The target is a probable zinc-binding domain-containing protein from bacteria.

Target sequence: MESRFEPRVLICSECHEEFAFTVAAQQYFAERGYTEDPKRCKACHMRYKKSQRDQHHPEPVAQNSSDPE

Starting nanobody, numbered sequentially along the chain: QVQLQESGGGLVQAGGSLRLSCAASGNISSDVIMGWYRQAPGKERELVASILTEGITRYADSVKGRFTISRDNAKNTVYLQMNSLKPEDTAVYYCAASLDYGVRLRGGSADEYNYWGQGTQVTVSS

Every structure and every change in binding we discuss is a computer prediction, with no laboratory measurement behind it.

## Step 1: L52D and V103N

We begin with L52D and V103N. The nanobody's Leu52, in CDR2, rests against target Pro7 and Ala20, while its Val103, in CDR3, makes a backbone hydrogen bond with Ala20. The predicted effect is strongly negative, and no reliable pose emerges. Putting a charge against a nonpolar patch is probably costly, although either substitution could be responsible.

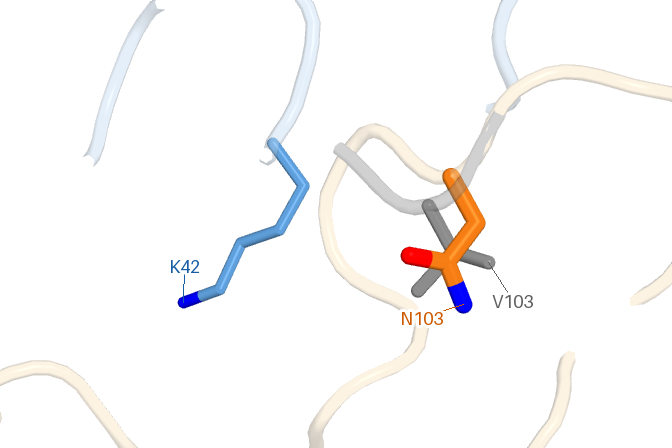
V103N near target Lys42, with the old side chain in gray, the new one in orange and the target in blue. Dashes in these pictures mark polar contacts in a single prediction; the text goes by what most predictions agree on, which may be fewer bonds.

## Step 2: D100N and Y101F

Now take D100N and Y101F, both in CDR3. Asp100 forms a salt bridge with target Lys42, and Tyr101 lies against target Ala25, Phe29 and Pro38. The pair is predicted to be harmless but brings no gain, so we leave it. Asn100 still touches Lys42 without the charge pairing, and Phe101 keeps Ala25 and Phe29. Neither that bridge nor the tyrosine hydroxyl seems essential.

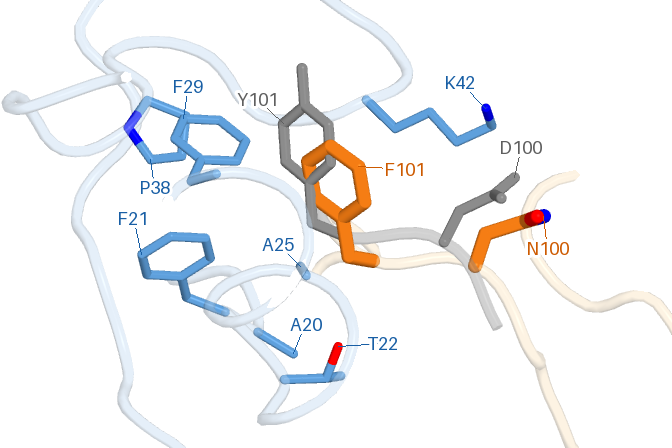
Y101F and D100N, with target Ala25, Phe29, Pro38 and Lys42.

## Step 3: L52N and R58Y

In CDR2, L52N replaces the leucine on target Pro7 and Ala20, and R58Y replaces an arginine salt-bridged to target Glu18. The variant comes out far behind in the prediction and cannot be placed with confidence. Giving up both a hydrophobic contact and a charge pair may be too much.

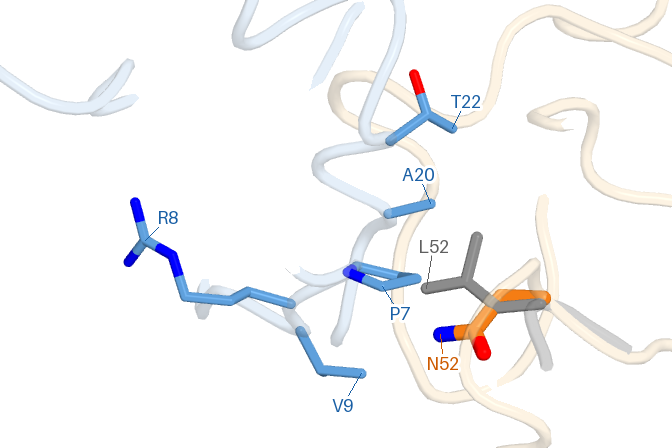
L52N laid onto the earlier pose, near target Pro7, Val9 and Ala20.

## Step 4: D100A, Y101E and G102K

Here we combine D100A, Y101E and G102K. Asp100 pairs with target Lys42, Tyr101 covers target Ala25, Phe29 and Pro38, and Gly102 hydrogen-bonds, backbone to backbone, with target Ala20 and Lys42. The modelled interaction gets weaker. Lys102 preserves those bonds and adds packing, but Ala100 cannot form the salt bridge and Glu101 reaches only Ala25. Losing the ring from a hydrophobic surface is one plausible cause.

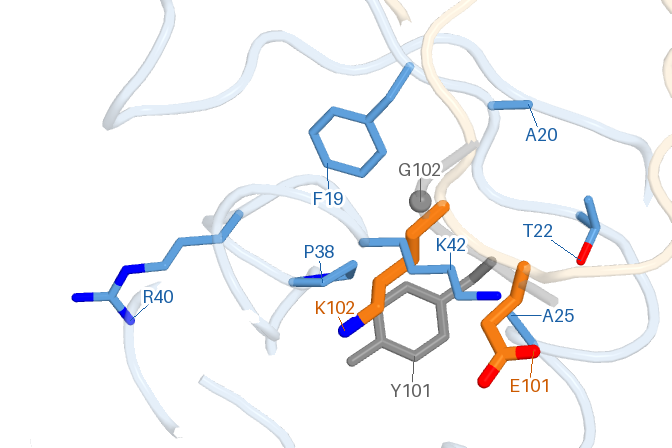
G102K and Y101E, with target Phe19, Ala20, Ala25, Pro38 and Lys42.

## Step 5: G107R

G107R adds a long, positive side chain to CDR3, where the glycine has no stable contact with the target. The prediction is essentially unchanged, and the starting design stays. Arg107 does form a salt bridge with target Glu17, but such pairs, when exposed to water, often contribute little.

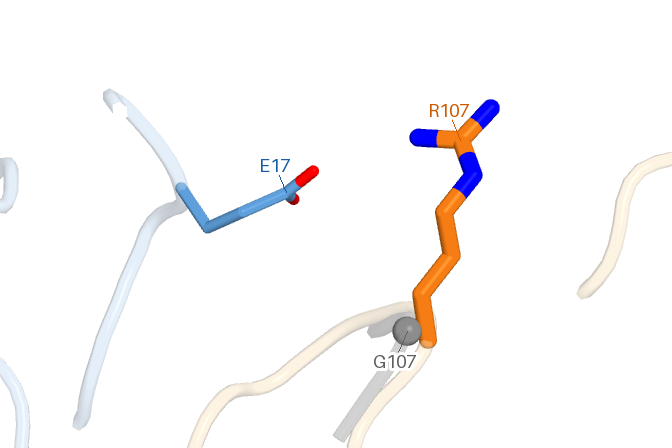
G107R beside target Glu17.

## Step 6: L99F and G102S

Next come L99F and G102S in CDR3. Leu99 has no lasting hold on the target, whereas Gly102 bonds to the backbone of target Ala20 and Lys42. This design badly underperforms in silico, leaving no trustworthy pose to inspect. Either substitution might reshape the loop, though crowding at 102 is a doubtful explanation because lysine fits there.

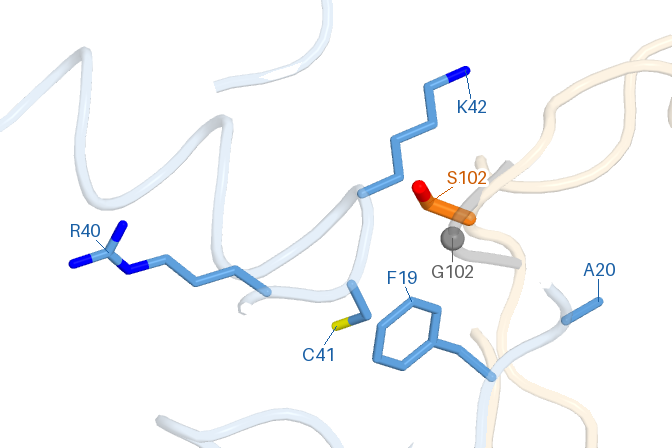
G102S, with target Phe19, Ala20, Cys41 and Lys42.

## Step 7: D100N and G102P

D100N removes the charge facing target Lys42, and G102P replaces the glycine bonded to target Ala20 and Lys42. Together they are predicted to be very harmful, and the binding mode becomes uncertain. Since Asn100 is tolerated in step 2, suspicion falls on proline, which restricts the backbone and has no amide hydrogen to donate.

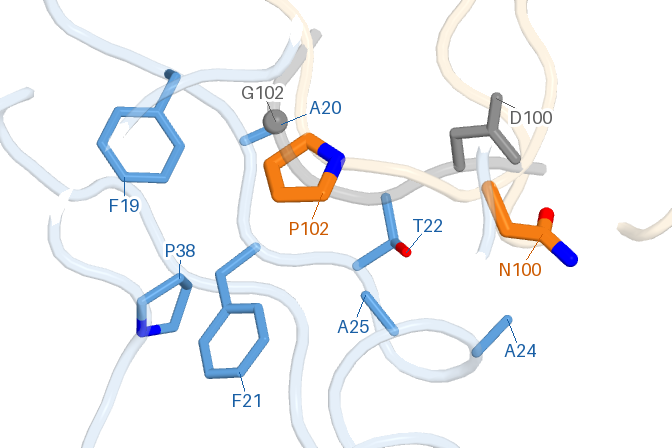
G102P and D100N, with target Phe19, Ala20, Phe21 and Ala25.

## Step 8: D100E

D100E lengthens by one carbon the acidic side chain paired with target Lys42. The predicted effect is neutral, so Asp100 stays. Glu100 keeps the salt bridge, presumably because a flexible lysine can meet either length.

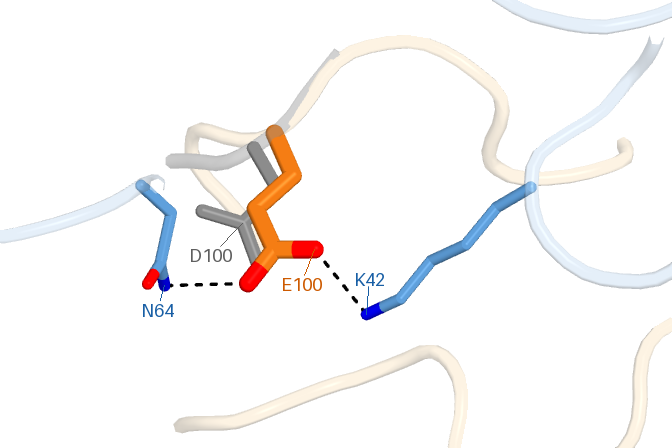
D100E with target Lys42 and Asn64, the old binder laid onto the new pose.

## Step 9: L52M, R58F and R104G

Consider L52M, R58F and R104G. Leu52 sits on target Pro7 and Ala20, Arg58 pairs with target Glu18, and Arg104, in CDR3, leans on target Glu17 and Cys41. The modelled interaction gets much weaker, with no dependable pose. We cannot separate the three, but removing two arginines beside the target's glutamates is a reasonable suspect.

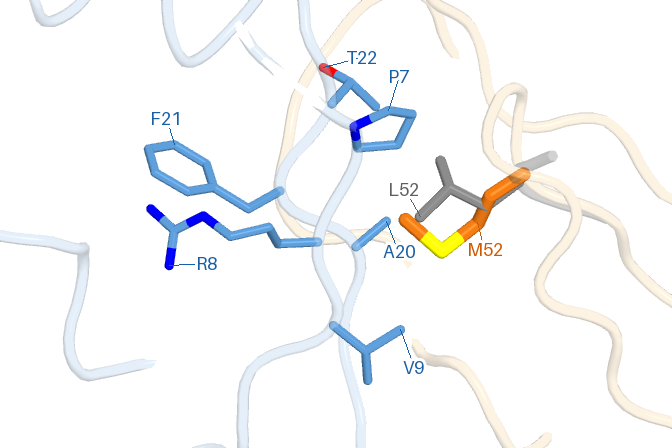
L52M laid onto the earlier pose, near target Pro7, Ala20 and Phe21.

## Step 10: Y101M, G102V and R104T

Y101M, G102V and R104T all fall in CDR3. They replace the ring on target Ala25, Phe29 and Pro38, the glycine bonded to target Ala20 and Lys42, and the arginine against target Glu17 and Cys41. In the prediction the variant falls far behind and finds no convincing placement. Lost side-chain packing and a distorted backbone could both contribute.

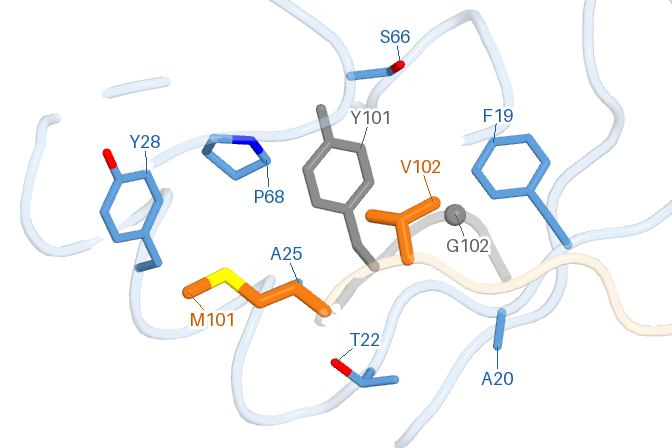
Y101M and G102V, with target Phe19, Ala20, Ala25 and Tyr28.

## Step 11: L52I and L105V

L52I and L105V exchange leucines for beta-branched residues. Leu52 touches target Pro7 and Ala20, while Leu105, in CDR3, touches target Val9 and Glu18 and bonds to the Glu18 backbone. The predicted effect is negative. Ile52 keeps its partners, and the nanobody's Arg106 gains a salt bridge with Glu18. Val105 retains the backbone bond but trades Val9 for target Phe19 and Ala20, so leucine's reach may matter.

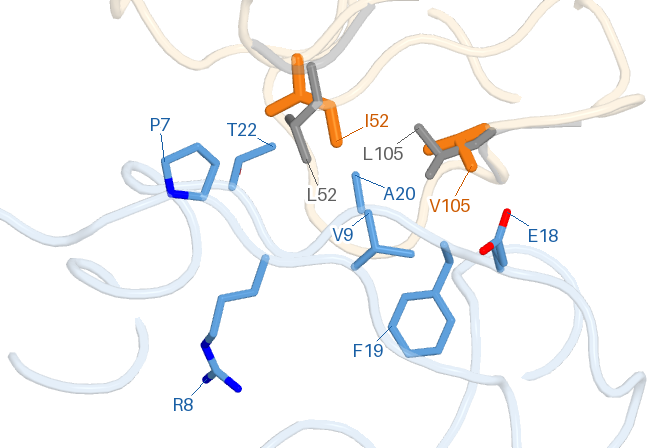
L105V and L52I, with target Pro7, Val9, Glu18, Phe19 and Ala20.

## Step 12: R58K

R58K keeps the positive charge that pairs with target Glu18. The variant underperforms in silico. Lys58 still makes the salt bridge, so the contacts do not explain the loss. Perhaps arginine's broad guanidinium group engages the carboxylate better.

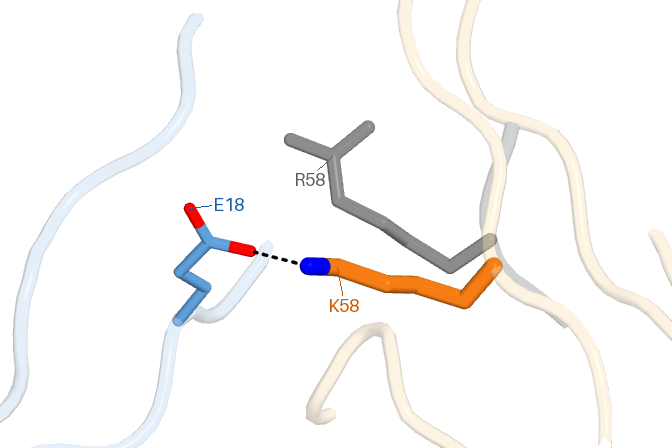
R58K beside target Glu18.

## Step 13: L52F and G107R

L52F enlarges the residue on target Pro7 and Ala20, and G107R again replaces a glycine with no steady partner. The pair comes out ahead in the prediction, and we carry both forward. Phe52 extends the contact to target Phe21 and Thr22, Arg107 pairs with target Glu17, and the nanobody's Tyr101 also touches Thr22. Because G107R alone is neutral, the ring's wider coverage probably supplies the gain.

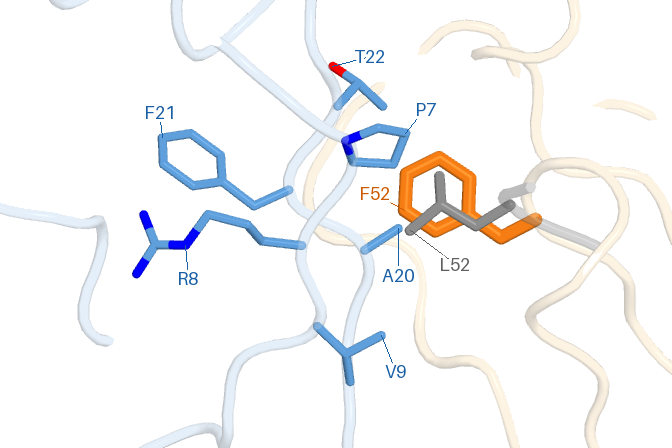
L52F, with target Pro7, Ala20, Phe21 and Thr22.

## Step 14: V103I

V103I slightly enlarges a residue that meets target Ala20 through its backbone. It is predicted to be harmless, without improving on the best design so far, and valine stays. Ile103 makes the same hydrogen bond, and its extra carbon finds no new partner.

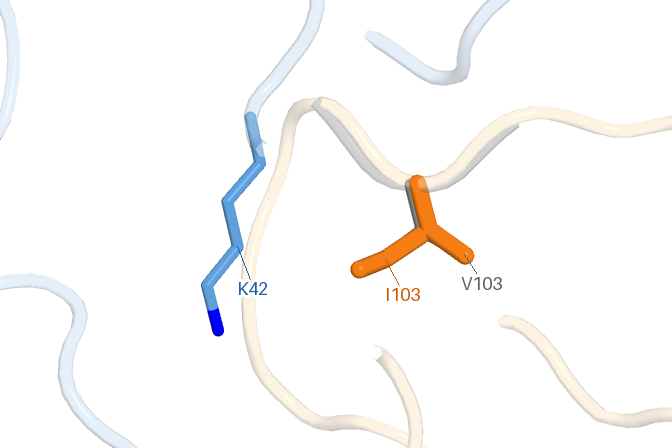
V103I near target Lys42.

## Step 15: V103Q

V103Q puts a longer, polar side chain on that same residue, backbone-bonded to target Ala20. The modelled interaction gets stronger, and we keep it. Gln103 itself adds no contact. Elsewhere, the nanobody's Glu112 gains a backbone hydrogen bond with target Lys42, and its Leu105 settles against target Glu18. The benefit may therefore be indirect, through the shape of the loop.

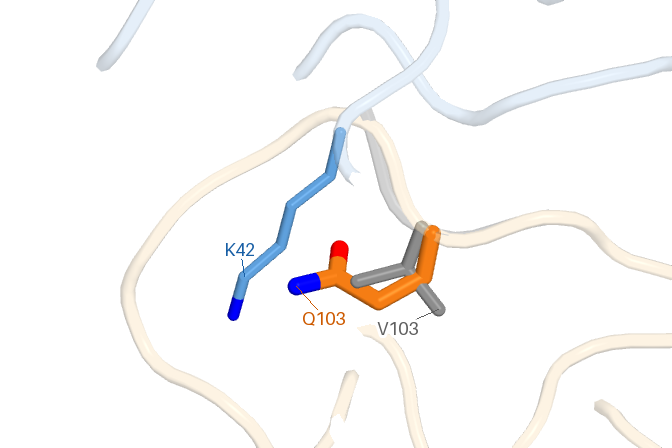
V103Q near target Lys42.

## Step 16: R58K and R106S

Now R58K accompanies R106S. Arg58 pairs with target Glu18, and Arg106, in CDR3, only grazes target Glu17 and Glu18. The result lands far behind the best design so far in the prediction. Lys58 keeps the bridge, Ser106 just brushes Glu17, and the nanobody's Phe52 loses target Phe21. R58K is already unfavorable alone, and removing a positive charge near the glutamates may compound it.

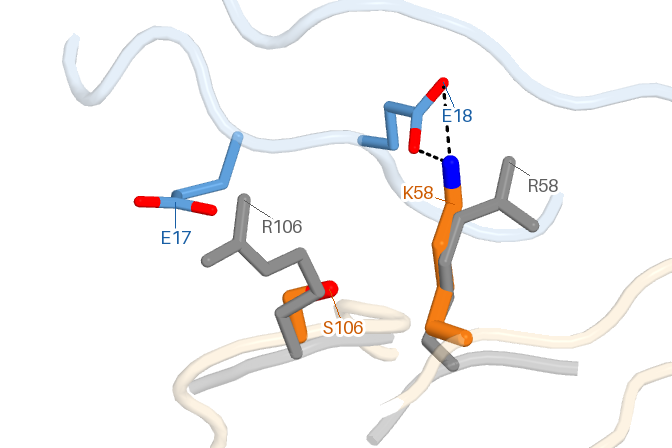
R58K and R106S, with target Glu17 and Glu18.

## Step 17: S98T and L105I

S98T and L105I both introduce beta-branching into CDR3. Ser98 makes only glancing contact with target Lys42, while Leu105 lies against target Val9 and Glu18 and bonds to the latter's backbone. The predicted effect is strongly negative, and no credible pose remains. Together with step 11, this hints that branching near the backbone suits position 105 poorly, though neither step isolates it.

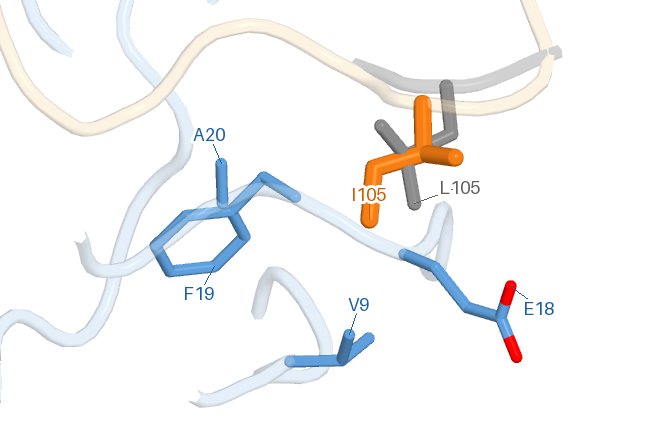
L105I, with target Val9, Glu18, Phe19 and Ala20.

## Step 18: F52L, T53G and Y101W

Here we make F52L, T53G and Y101W. Phe52 covers target Pro7, Ala20, Phe21 and Thr22, and its CDR2 neighbor Thr53 touches Pro7. Tyr101 now lies against target Phe21, Ala25, Phe29 and Pro38. The combination outperforms the best design so far in silico, and all three are kept.

Leu52 retreats to Pro7 and Ala20, and Gly53 hardly reaches Pro7, which the nanobody's Ile56 now contacts. Trp101 keeps tyrosine's partners and adds target Phe19 and Thr22. Its larger ring is an appealing explanation, but no variant tests it alone.

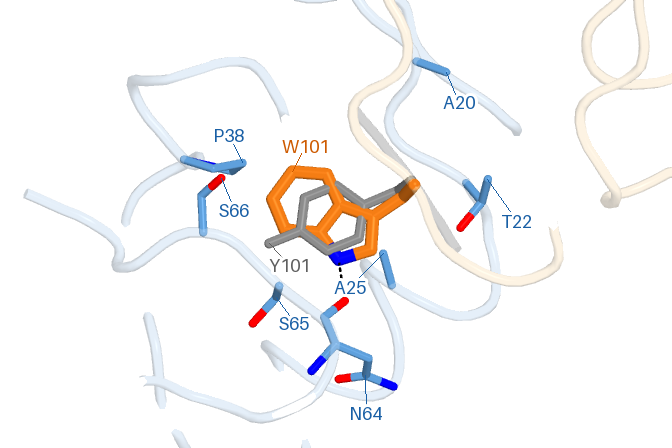
Y101W, with target Ala20, Thr22, Ala25 and Pro38.

## What this target wants

The best design overall carries T53G, Y101W, V103Q and G107R, with leucine back at 52. It comes out far ahead of the start in the prediction, and its interface is modelled with confidence.

Final sequence: QVQLQESGGGLVQAGGSLRLSCAASGNISSDVIMGWYRQAPGKERELVASILGEGITRYADSVKGRFTISRDNAKNTVYLQMNSLKPEDTAVYYCAASLDWGQRLRRGSADEYNYWGQGTQVTVSS

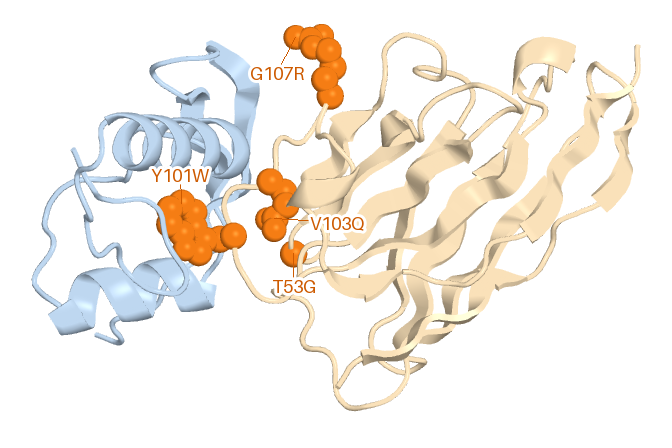
The final complex, with the target in pale blue, the nanobody in pale orange and side chains that differ from the start as orange spheres.

The predictions favor a CDR3 that lies along the target's strand from Glu17 to Phe21, held by backbone hydrogen bonds from nanobody positions 102, 103 and 105. Glycine at 102, glutamine at 103 and leucine at 105 serve best among the designs tried.

They also favor a large aromatic at nanobody position 101, covering target Phe19, Phe21, Ala25, Phe29 and Pro38, and leucine or phenylalanine at 52, over target Pro7 and Ala20. Facing target Glu17 and Glu18, arginine is preferred to lysine at 58, and the arginines at 104 and 106 look worth keeping. Position 100 is more forgiving, accepting aspartate, glutamate or asparagine beside target Lys42.

What the predictions disfavor, mostly on the evidence of combined substitutions, is a polar residue at 52, loss of the ring at 101, replacement of Gly102, beta-branching at 105 and removal of the arginines facing the target's acidic patch.